# Nanobody mutations at the interface with a *Roseateles* DUF3297 protein

## The starting complex

The starting design is a 120-residue nanobody (VHH) modelled against a DUF3297 family protein from *Roseateles*.

Target sequence: MTEASNKPALPDHLSIDPRSPHHVAAVFEHDIGILFNGKERVDVEEYCISEGWVKVPAGRTVDRKGRPLLMKLKGKVEAFYK

Starting nanobody sequence: QVQLQESGGGSVQAGGSLRLSCVASGSNSIIYRADWYRQAPGKQRELVAGIYLFGGADYGDFVKGRFTISRDNAKNTVYLQMDSLKPEDTAVYYCAAVITSEDEPPALYWGHGTQVTVSS

Predicted complex (target, then binder):
């Protein structure tokens, strides 16, 4: 197998959840940053650049099964490798 | 199958240091977010520090620069470096983490706790 040696292009739509069709495992081998309306957010669990939103946890709140409660925030999204 | 295990607790003199570790077990698991909490007898559990997969750390106000949270993703481990320890830091320290995996939706998991005792 020939490694391309380069990071994959950051996708338009990305999720941390390995069960999501938008999860790209190769991206998570690297450190990435996400800007929302020009300010870096560290708590992004899913983003879509073309649709202009991020999903972030509502604080540390979880439901009865221990799953984070998520908020969808609309705005300008940029992703980059650190 | 996913479990969190704390280690590194123990007894130290005031002014001393300890490093706590929190290791997530289970293949293909990723710690997305990890927090350290502490609870002393008769007190409410309080946040000590938290860290996210994409970086960024926050700390409880009482930490005042004495503790540092960090992570080593290759080892699936989160650390809490505790310096300048005071007797009032005596507590059970718990690791709590949101862990993603291929087998289950992301969920919060808790460790069993590790005792830290600081003598004057």
């Amino acid at each position: 197998m020939t490694e391309a040696s380069n990071k994959p292009a950051l996708p338009d739509h990305l999720s941390i959840d390995p069960r999501s069709p938008h999860h790209v495992a190769a991206v998570f081998e690297h450190d990435i940053g996400i800007l929302f309306n020009g300010k870096e957010r560290v708590d992004v669990e899913e983003y879509c650049i073309s649709e202009g939103w991020v999903k972030v946890p509502a604080g540390r709140t979880v439901d009865r099964k221990g799953r984070p409660l998520l908020m969808k925030l609309k705005g300008k999204v940029e992703a980059f490798y650190k | 199958q996913v479990q969190l295990q704390e280690s590194g607790g123990g007894s130290v003199q005031a002014g001393g240091s300890l490093r706590l570790s929190c290791v997530a077990s289970g293949s293909n698991s990723i710690i997305y977010r990890a927090d350290w909490y502490r609870q002393a007898p008769g007190k409410q559990r309080e946040l000590v520090a938290g860290i996210y997969l994409f970086g960024g750390a926050d700390y409880g106000d009482f930490v005042k620069g004495r503790f540092t949270i960090s992570r080593d993703n290759a080892k699936n481990t989160v650390y809490l470096q505790m310096d300048s320890l005071k007797p009032e830091d005596t507590a059970v320290y718990y690791c709590a983490a949101v862990i993603t995996s291929e087998d289950e939706p992301p969920a919060l998991y808790w460790g069993h706790g590790t005792q830290v005792t600081v003598s004057s």

Residues are numbered sequentially along each chain, not by an antibody scheme. Every structure described here, and every gain, loss or lack of effect, is a computational estimate rather than a measurement.

In CDR1, Tyr32 rests against target Ile16 and Glu45. In CDR2, Tyr52 covers target Val42 and Asp43, while Leu53 and Phe54 meet a hydrophobic patch around target Phe28. CDR3 runs past target Pro18, Arg19 and Pro68 and makes a backbone hydrogen bond to target Gly66. Target Arg60 forms salt bridges with binder Asp35 and Asp58, touches framework Leu47 and lies close to the like charge of binder Arg33.

All mutations are in the nanobody. Each mutant is compared with the parent sequence, meaning the best design up to that point.

## Contacts of CDR3 and CDR2

Pro105Trp is expected to hurt. The CDR3 proline lies against target Arg19 and Arg67, and with tryptophan no reliable complex is predicted. Although an indole ring can stack on arginine, it may be too bulky here, and the loop also loses proline's backbone restraint.

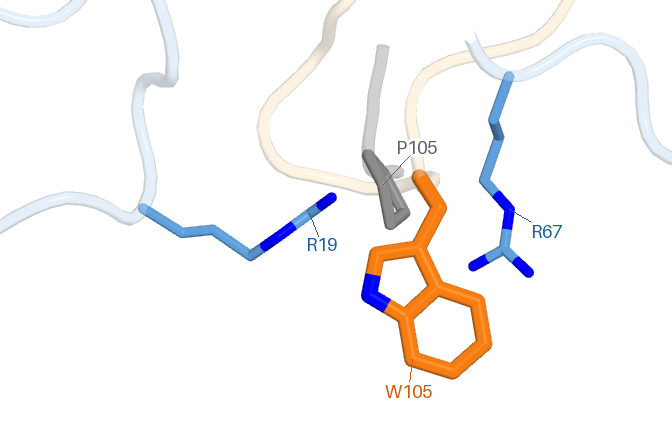
Pro105Trp beside target Arg19 and Arg67, with the old side chain in gray, the new one in orange and target residues in blue. Throughout, dashed lines are the polar contacts of just the one model drawn; only those that persist from model to model count as bonds in the text.

With Tyr52Arg, predicted binding is weaker. The CDR2 tyrosine covers target Val42 and Asp43, whereas the mutant has no dependable placement on the target. Arginine might seem a natural partner for the aspartate, but a flexible, charged chain probably substitutes poorly for a broad ring over the valine.

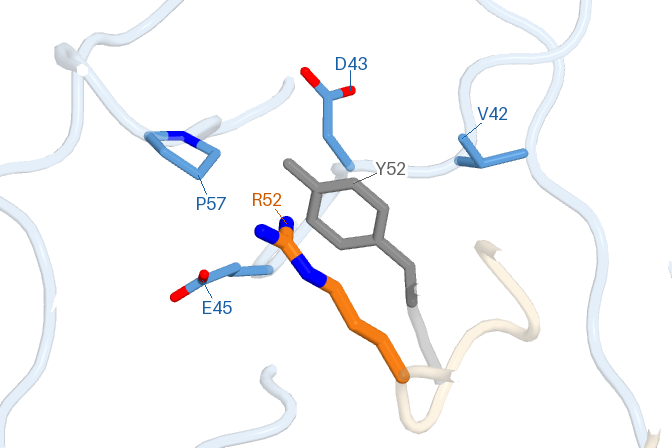
Tyr52Arg with target Val42, Asp43, Glu45 and Pro57.

The Gly50Ser mutant is expected to be a weaker binder. This CDR2 glycine only grazes target Arg60, yet with serine the binding mode becomes uncertain. Even a small side chain may crowd the space that the arginine occupies.

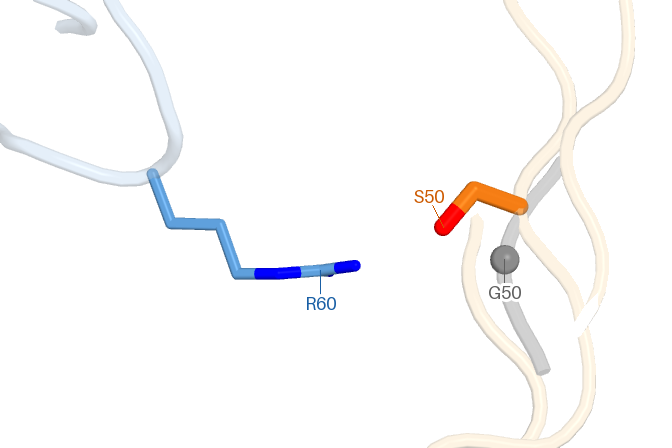
Gly50Ser near target Arg60.

Glu102Val leaves predicted binding essentially unchanged, and the parent sequence is retained. Both side chains sit at the fringe of CDR3's contact with target Pro18 and Arg19, suggesting that the glutamate gains little from the nearby positive charge.

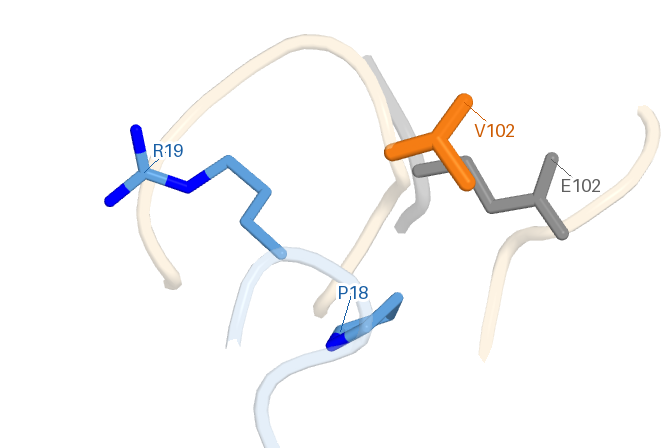
Glu102Val beside target Pro18 and Arg19.

Leu108Glu is also predicted to be neutral and is not adopted. Like leucine, glutamate at this CDR3 position touches target Val62 and Gly66 and keeps the hydrogen bond to Gly66. That bond joins two backbones, which may explain why so different a side chain is tolerated.

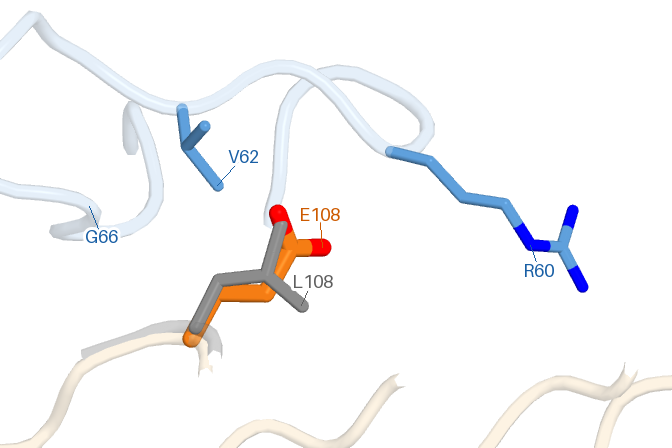
Leu108Glu with target Arg60, Val62 and Gly66.

## The loops around target Ile16, Pro68 and Val42

Thr100Tyr is expected to help, and this mutant becomes the parent sequence. Where the CDR3 threonine touches target Pro18, tyrosine reaches Ile16, Asp17 and Glu45 and hydrogen-bonds to Glu45. A large ring with a polar tip appears well suited to this mixed hydrophobic and acidic surface.

Other contacts shift too. Binder Ile30 meets target Phe28, and binder Tyr32 gains target Asp43 and Pro57, while binder Arg33, Asp35 and Leu47 no longer press against target Arg60. The predicted benefit may therefore come partly from a reseating of the nanobody.

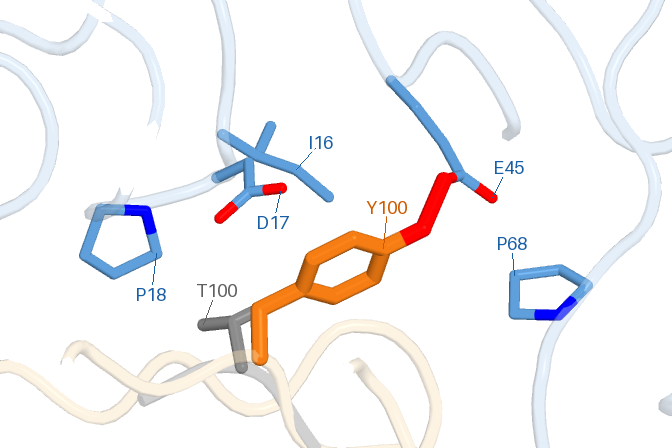
Thr100Tyr among target Ile16, Asp17, Pro18, Glu45 and Pro68.

Predicted binding is much weaker with Pro106Leu. In the parent sequence this CDR3 proline rests on target Pro68, but the mutant yields no credible complex. Leucine is hydrophobic too, so the missing property is probably proline's compact shape or its hold on the loop backbone.

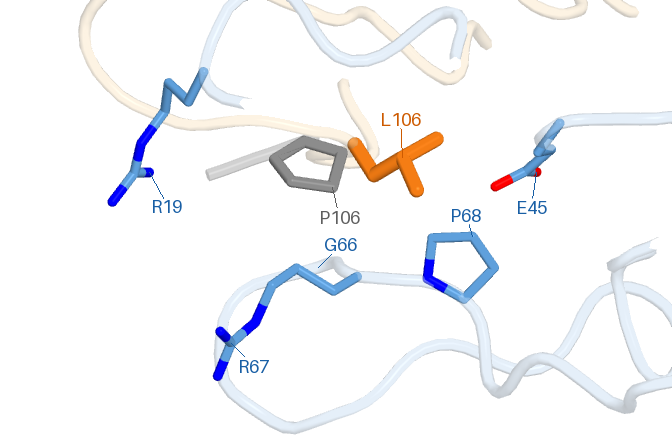
Pro106Leu with target Arg19, Glu45, Gly66, Arg67 and Pro68.

Gly56Phe is expected to hurt. The ring turns a glancing CDR2 contact with target Val42 into a substantial one. Binder Val98 also gains target Pro68, and binder Leu108 regains its backbone bond to target Gly66. However, binder Ile30 leaves target Phe28 and binder Phe54 leaves target Ile16, so the added bulk seems to draw the nanobody away from the hydrophobic patch.

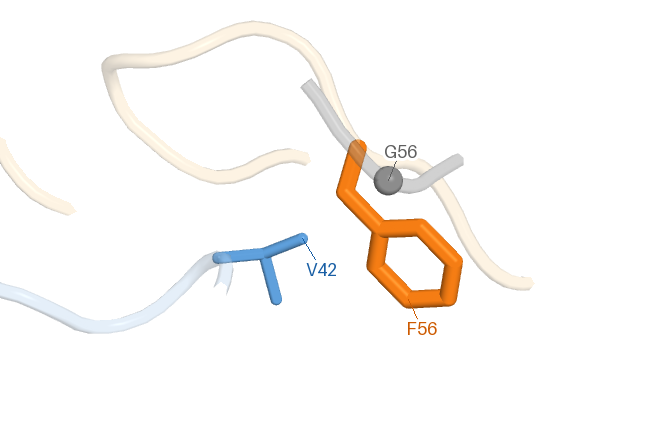
Gly56Phe beside target Val42.

The Tyr100Gln mutant is expected to be a far weaker binder. The tyrosine spans target Ile16, Asp17 and Glu45, and without it no trustworthy binding mode emerges. Glutamine could in principle donate a hydrogen bond to Glu45, which suggests that the ring's shape and surface matter beyond that bond.

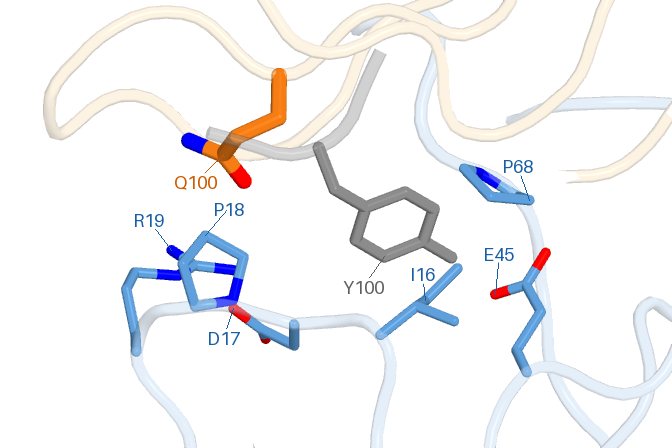
Tyr100Gln with target Ile16, Asp17, Pro18, Arg19, Glu45 and Pro68.

Ile30Val weakens predicted binding. The CDR1 isoleucine sits against target His23 and Phe28, while valine only brushes Ile16, Pro18 and His23. Binder Tyr100 also loses its packing against target Glu45, and binder Pro106 parts from target Pro68. Removing a single carbon apparently loosens the fit well beyond the mutated site.

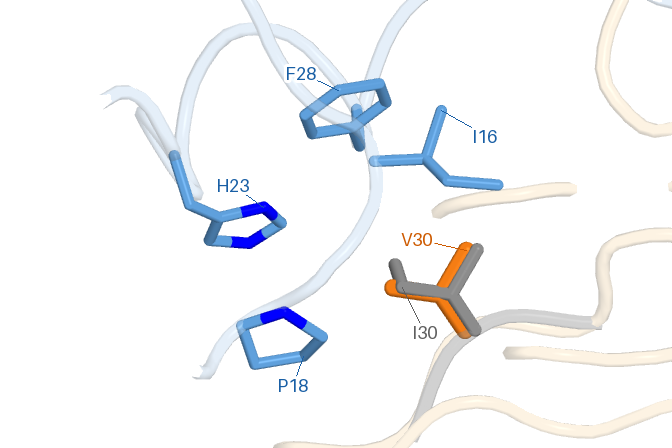
Ile30Val near target Ile16, Pro18, His23 and Phe28.

With Ala107Asn, predicted binding is stronger, and the mutation joins Thr100Tyr in the parent sequence. Either residue at this CDR3 position makes only marginal contact with target Lys65 and Gly66. Elsewhere, binder Phe54 gains target Val44 and binder Pro106 loses target Pro68. These contacts do not clearly explain the gain, though an effect on loop conformation is possible.

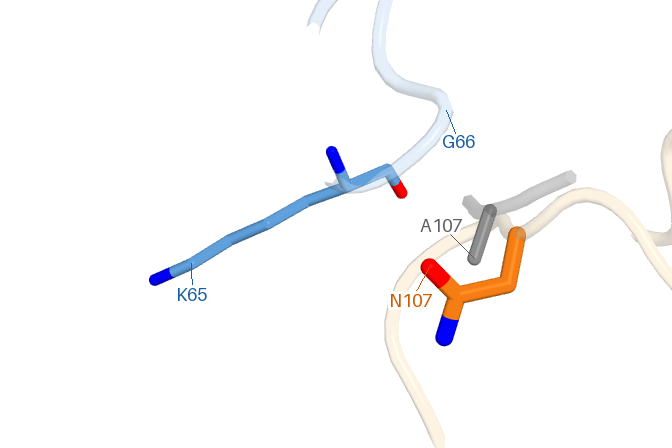
Ala107Asn beside target Lys65 and Gly66.

## The surfaces at target Val42 and Pro18

Tyr52His is expected to hurt. Histidine keeps the contact with target Val42 but not the one with Asp43, and binder Tyr32 loses target Pro57. Together with the arginine mutant, this suggests that the site favors an aromatic side chain with tyrosine's reach.

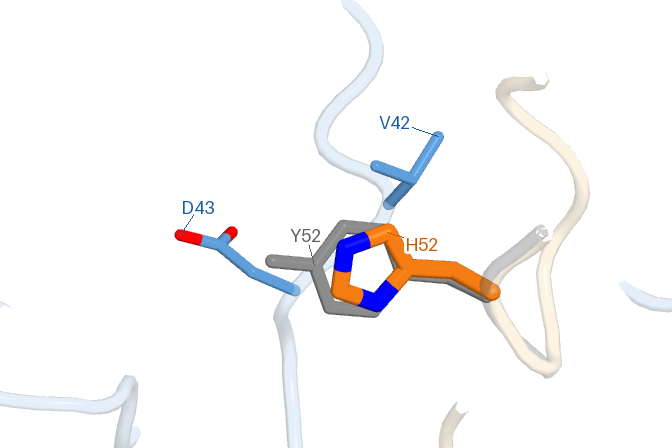
Tyr52His against target Val42 and Asp43.

Glu102Asp gives a mutant that is expected to bind more weakly. Aspartate, like glutamate, scarcely reaches target Pro18 and Arg19, and the only contact lost is between binder Phe54 and target Val44. Since valine is tolerated here, the local contacts offer no clear explanation.

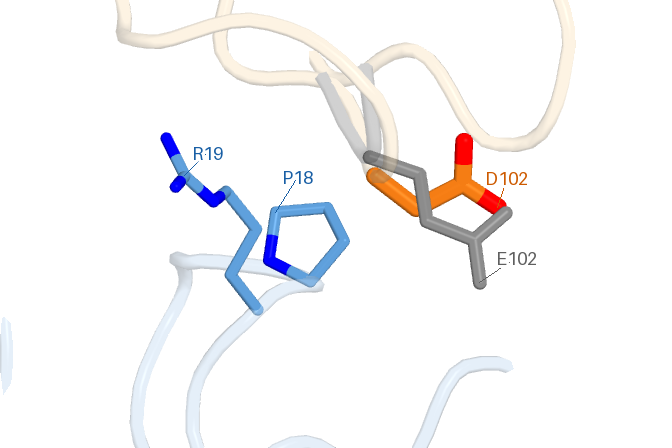
Glu102Asp beside target Pro18 and Arg19.

For Gly56Tyr, predicted binding is far weaker. The ring settles on target Val42, and CDR3 gains contacts with target Arg67 and Pro68. Meanwhile binder Ile30 loses target His23 and Phe28, and binder Tyr32 loses its hydrogen bond to target Glu45. As with phenylalanine, an aromatic residue here seems to add local contact at the cost of shifting CDR1.

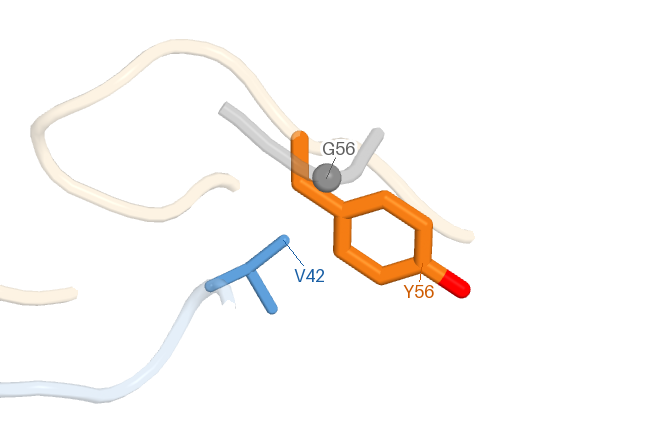
Gly56Tyr beside target Val42.

Glu102Leu is expected to make no appreciable difference, so the parent sequence stands. Leucine makes fuller contact with target Pro18 than glutamate does, but extra hydrophobic surface at this edge appears to contribute little.

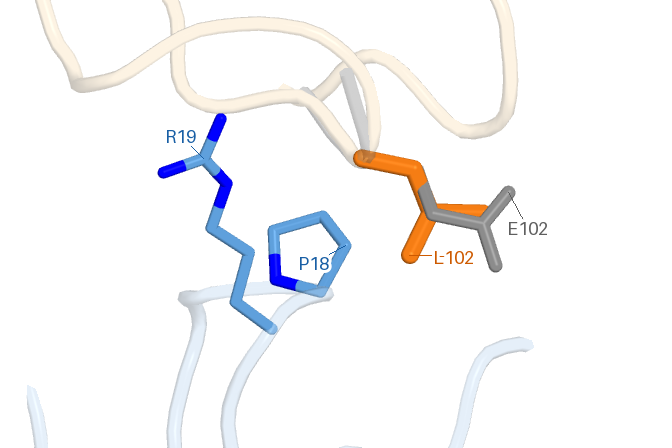
Glu102Leu near target Pro18 and Arg19.

## The surfaces at target Glu45 and Pro68

The Tyr32His mutant is expected to be a stronger binder and becomes the parent sequence. Histidine preserves this CDR1 position's contacts with target Ile16, Asp43, Glu45 and Pro57, including a hydrogen bond to the Asp43 backbone, but gives up tyrosine's hydrogen bond to Glu45.

Binder Asp35 recovers its contact and salt bridge with target Arg60, which again lies near binder Arg33. In exchange, binder Asn28 loses target Pro18, and binder Ile30 loses target His23 and Phe28. The smaller ring may let the nanobody settle toward Arg60, and the result shows that the Ile30 contacts are dispensable in this model.

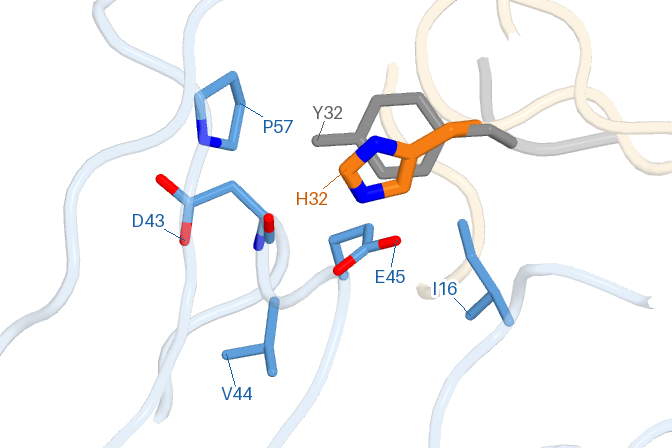
Tyr32His among target Ile16, Asp43, Val44, Glu45 and Pro57.

Val98Phe is expected to hurt considerably. The CDR3 valine touches target Pro68, while phenylalanine also reaches Arg60 and Val62, and binder Ile30 returns to target Phe28. The added contacts do not account for the outcome, although the ring may crowd the surroundings of Arg60.

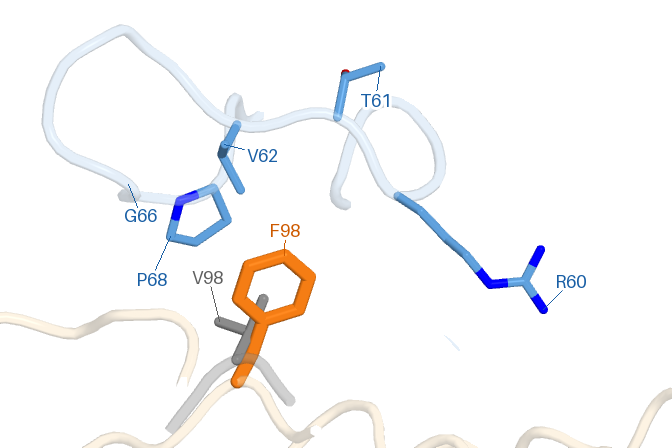
Val98Phe with target Arg60, Thr61, Val62, Gly66 and Pro68.

With Tyr100Arg, predicted binding is much weaker. The tyrosine lies across target Ile16, Asp17 and Glu45, and the mutant cannot be placed with confidence despite a charge that complements both acids. As with glutamine, a flexible polar chain seems unable to replace the ring.

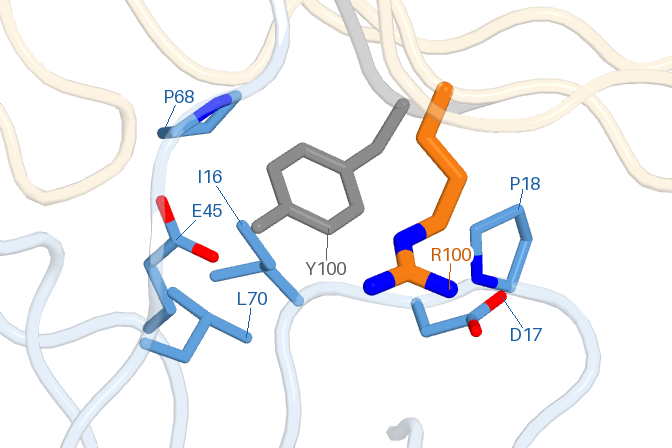
Tyr100Arg with target Ile16, Asp17, Pro18, Glu45, Pro68 and Leu70.

## The interface as a whole

The best design carries Tyr32His/Thr100Tyr/Ala107Asn. Its predicted binding is much stronger than that of the starting design, though the modelled interface is only moderately confident.

Final nanobody sequence: QVQLQESGGGSVQAGGSLRLSCVASGSNSIIHRADWYRQAPGKQRELVAGIYLFGGADYGDFVKGRFTISRDNAKNTVYLQMDSLKPEDTAVYYCAAVIYSEDEPPNLYWGHGTQVTVSS

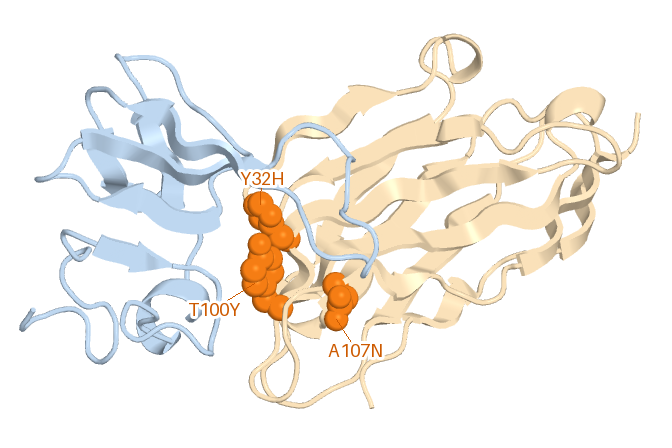
The final complex, with the target in pale blue, the binder in pale orange and the side chains that differ from the start as orange spheres.

The predictions favor a set of well-fitted rings on the surface around target Ile16, Asp43 and Glu45. Binder position 100 prefers tyrosine to threonine, glutamine or arginine. Position 32 does better with the smaller histidine, whereas position 52 prefers tyrosine over target Val42 and Asp43. Binder Leu53 and Phe54 cover the hydrophobic patch at target Phe28, and binder Asp35 and Asp58 pair with target Arg60, although these positions were not varied.

Along CDR3, the models favor compact Val98 and Pro106 against target Pro68, and Pro105 against target Arg19 and Arg67. Asparagine is preferred to alanine at binder position 107, for reasons that remain unclear. Position 108 bonds through its backbone and accepts leucine or glutamate, while position 102 accepts glutamate, valine or leucine but does worse with aspartate.

The predictions argue against enlarging binder Gly50, Gly56 or Val98, shortening Ile30, replacing either CDR3 proline, or exchanging Tyr52 or Tyr100 for arginine to match nearby acids. On this target, extra contact appears useful only when the rest of the nanobody can still sit well.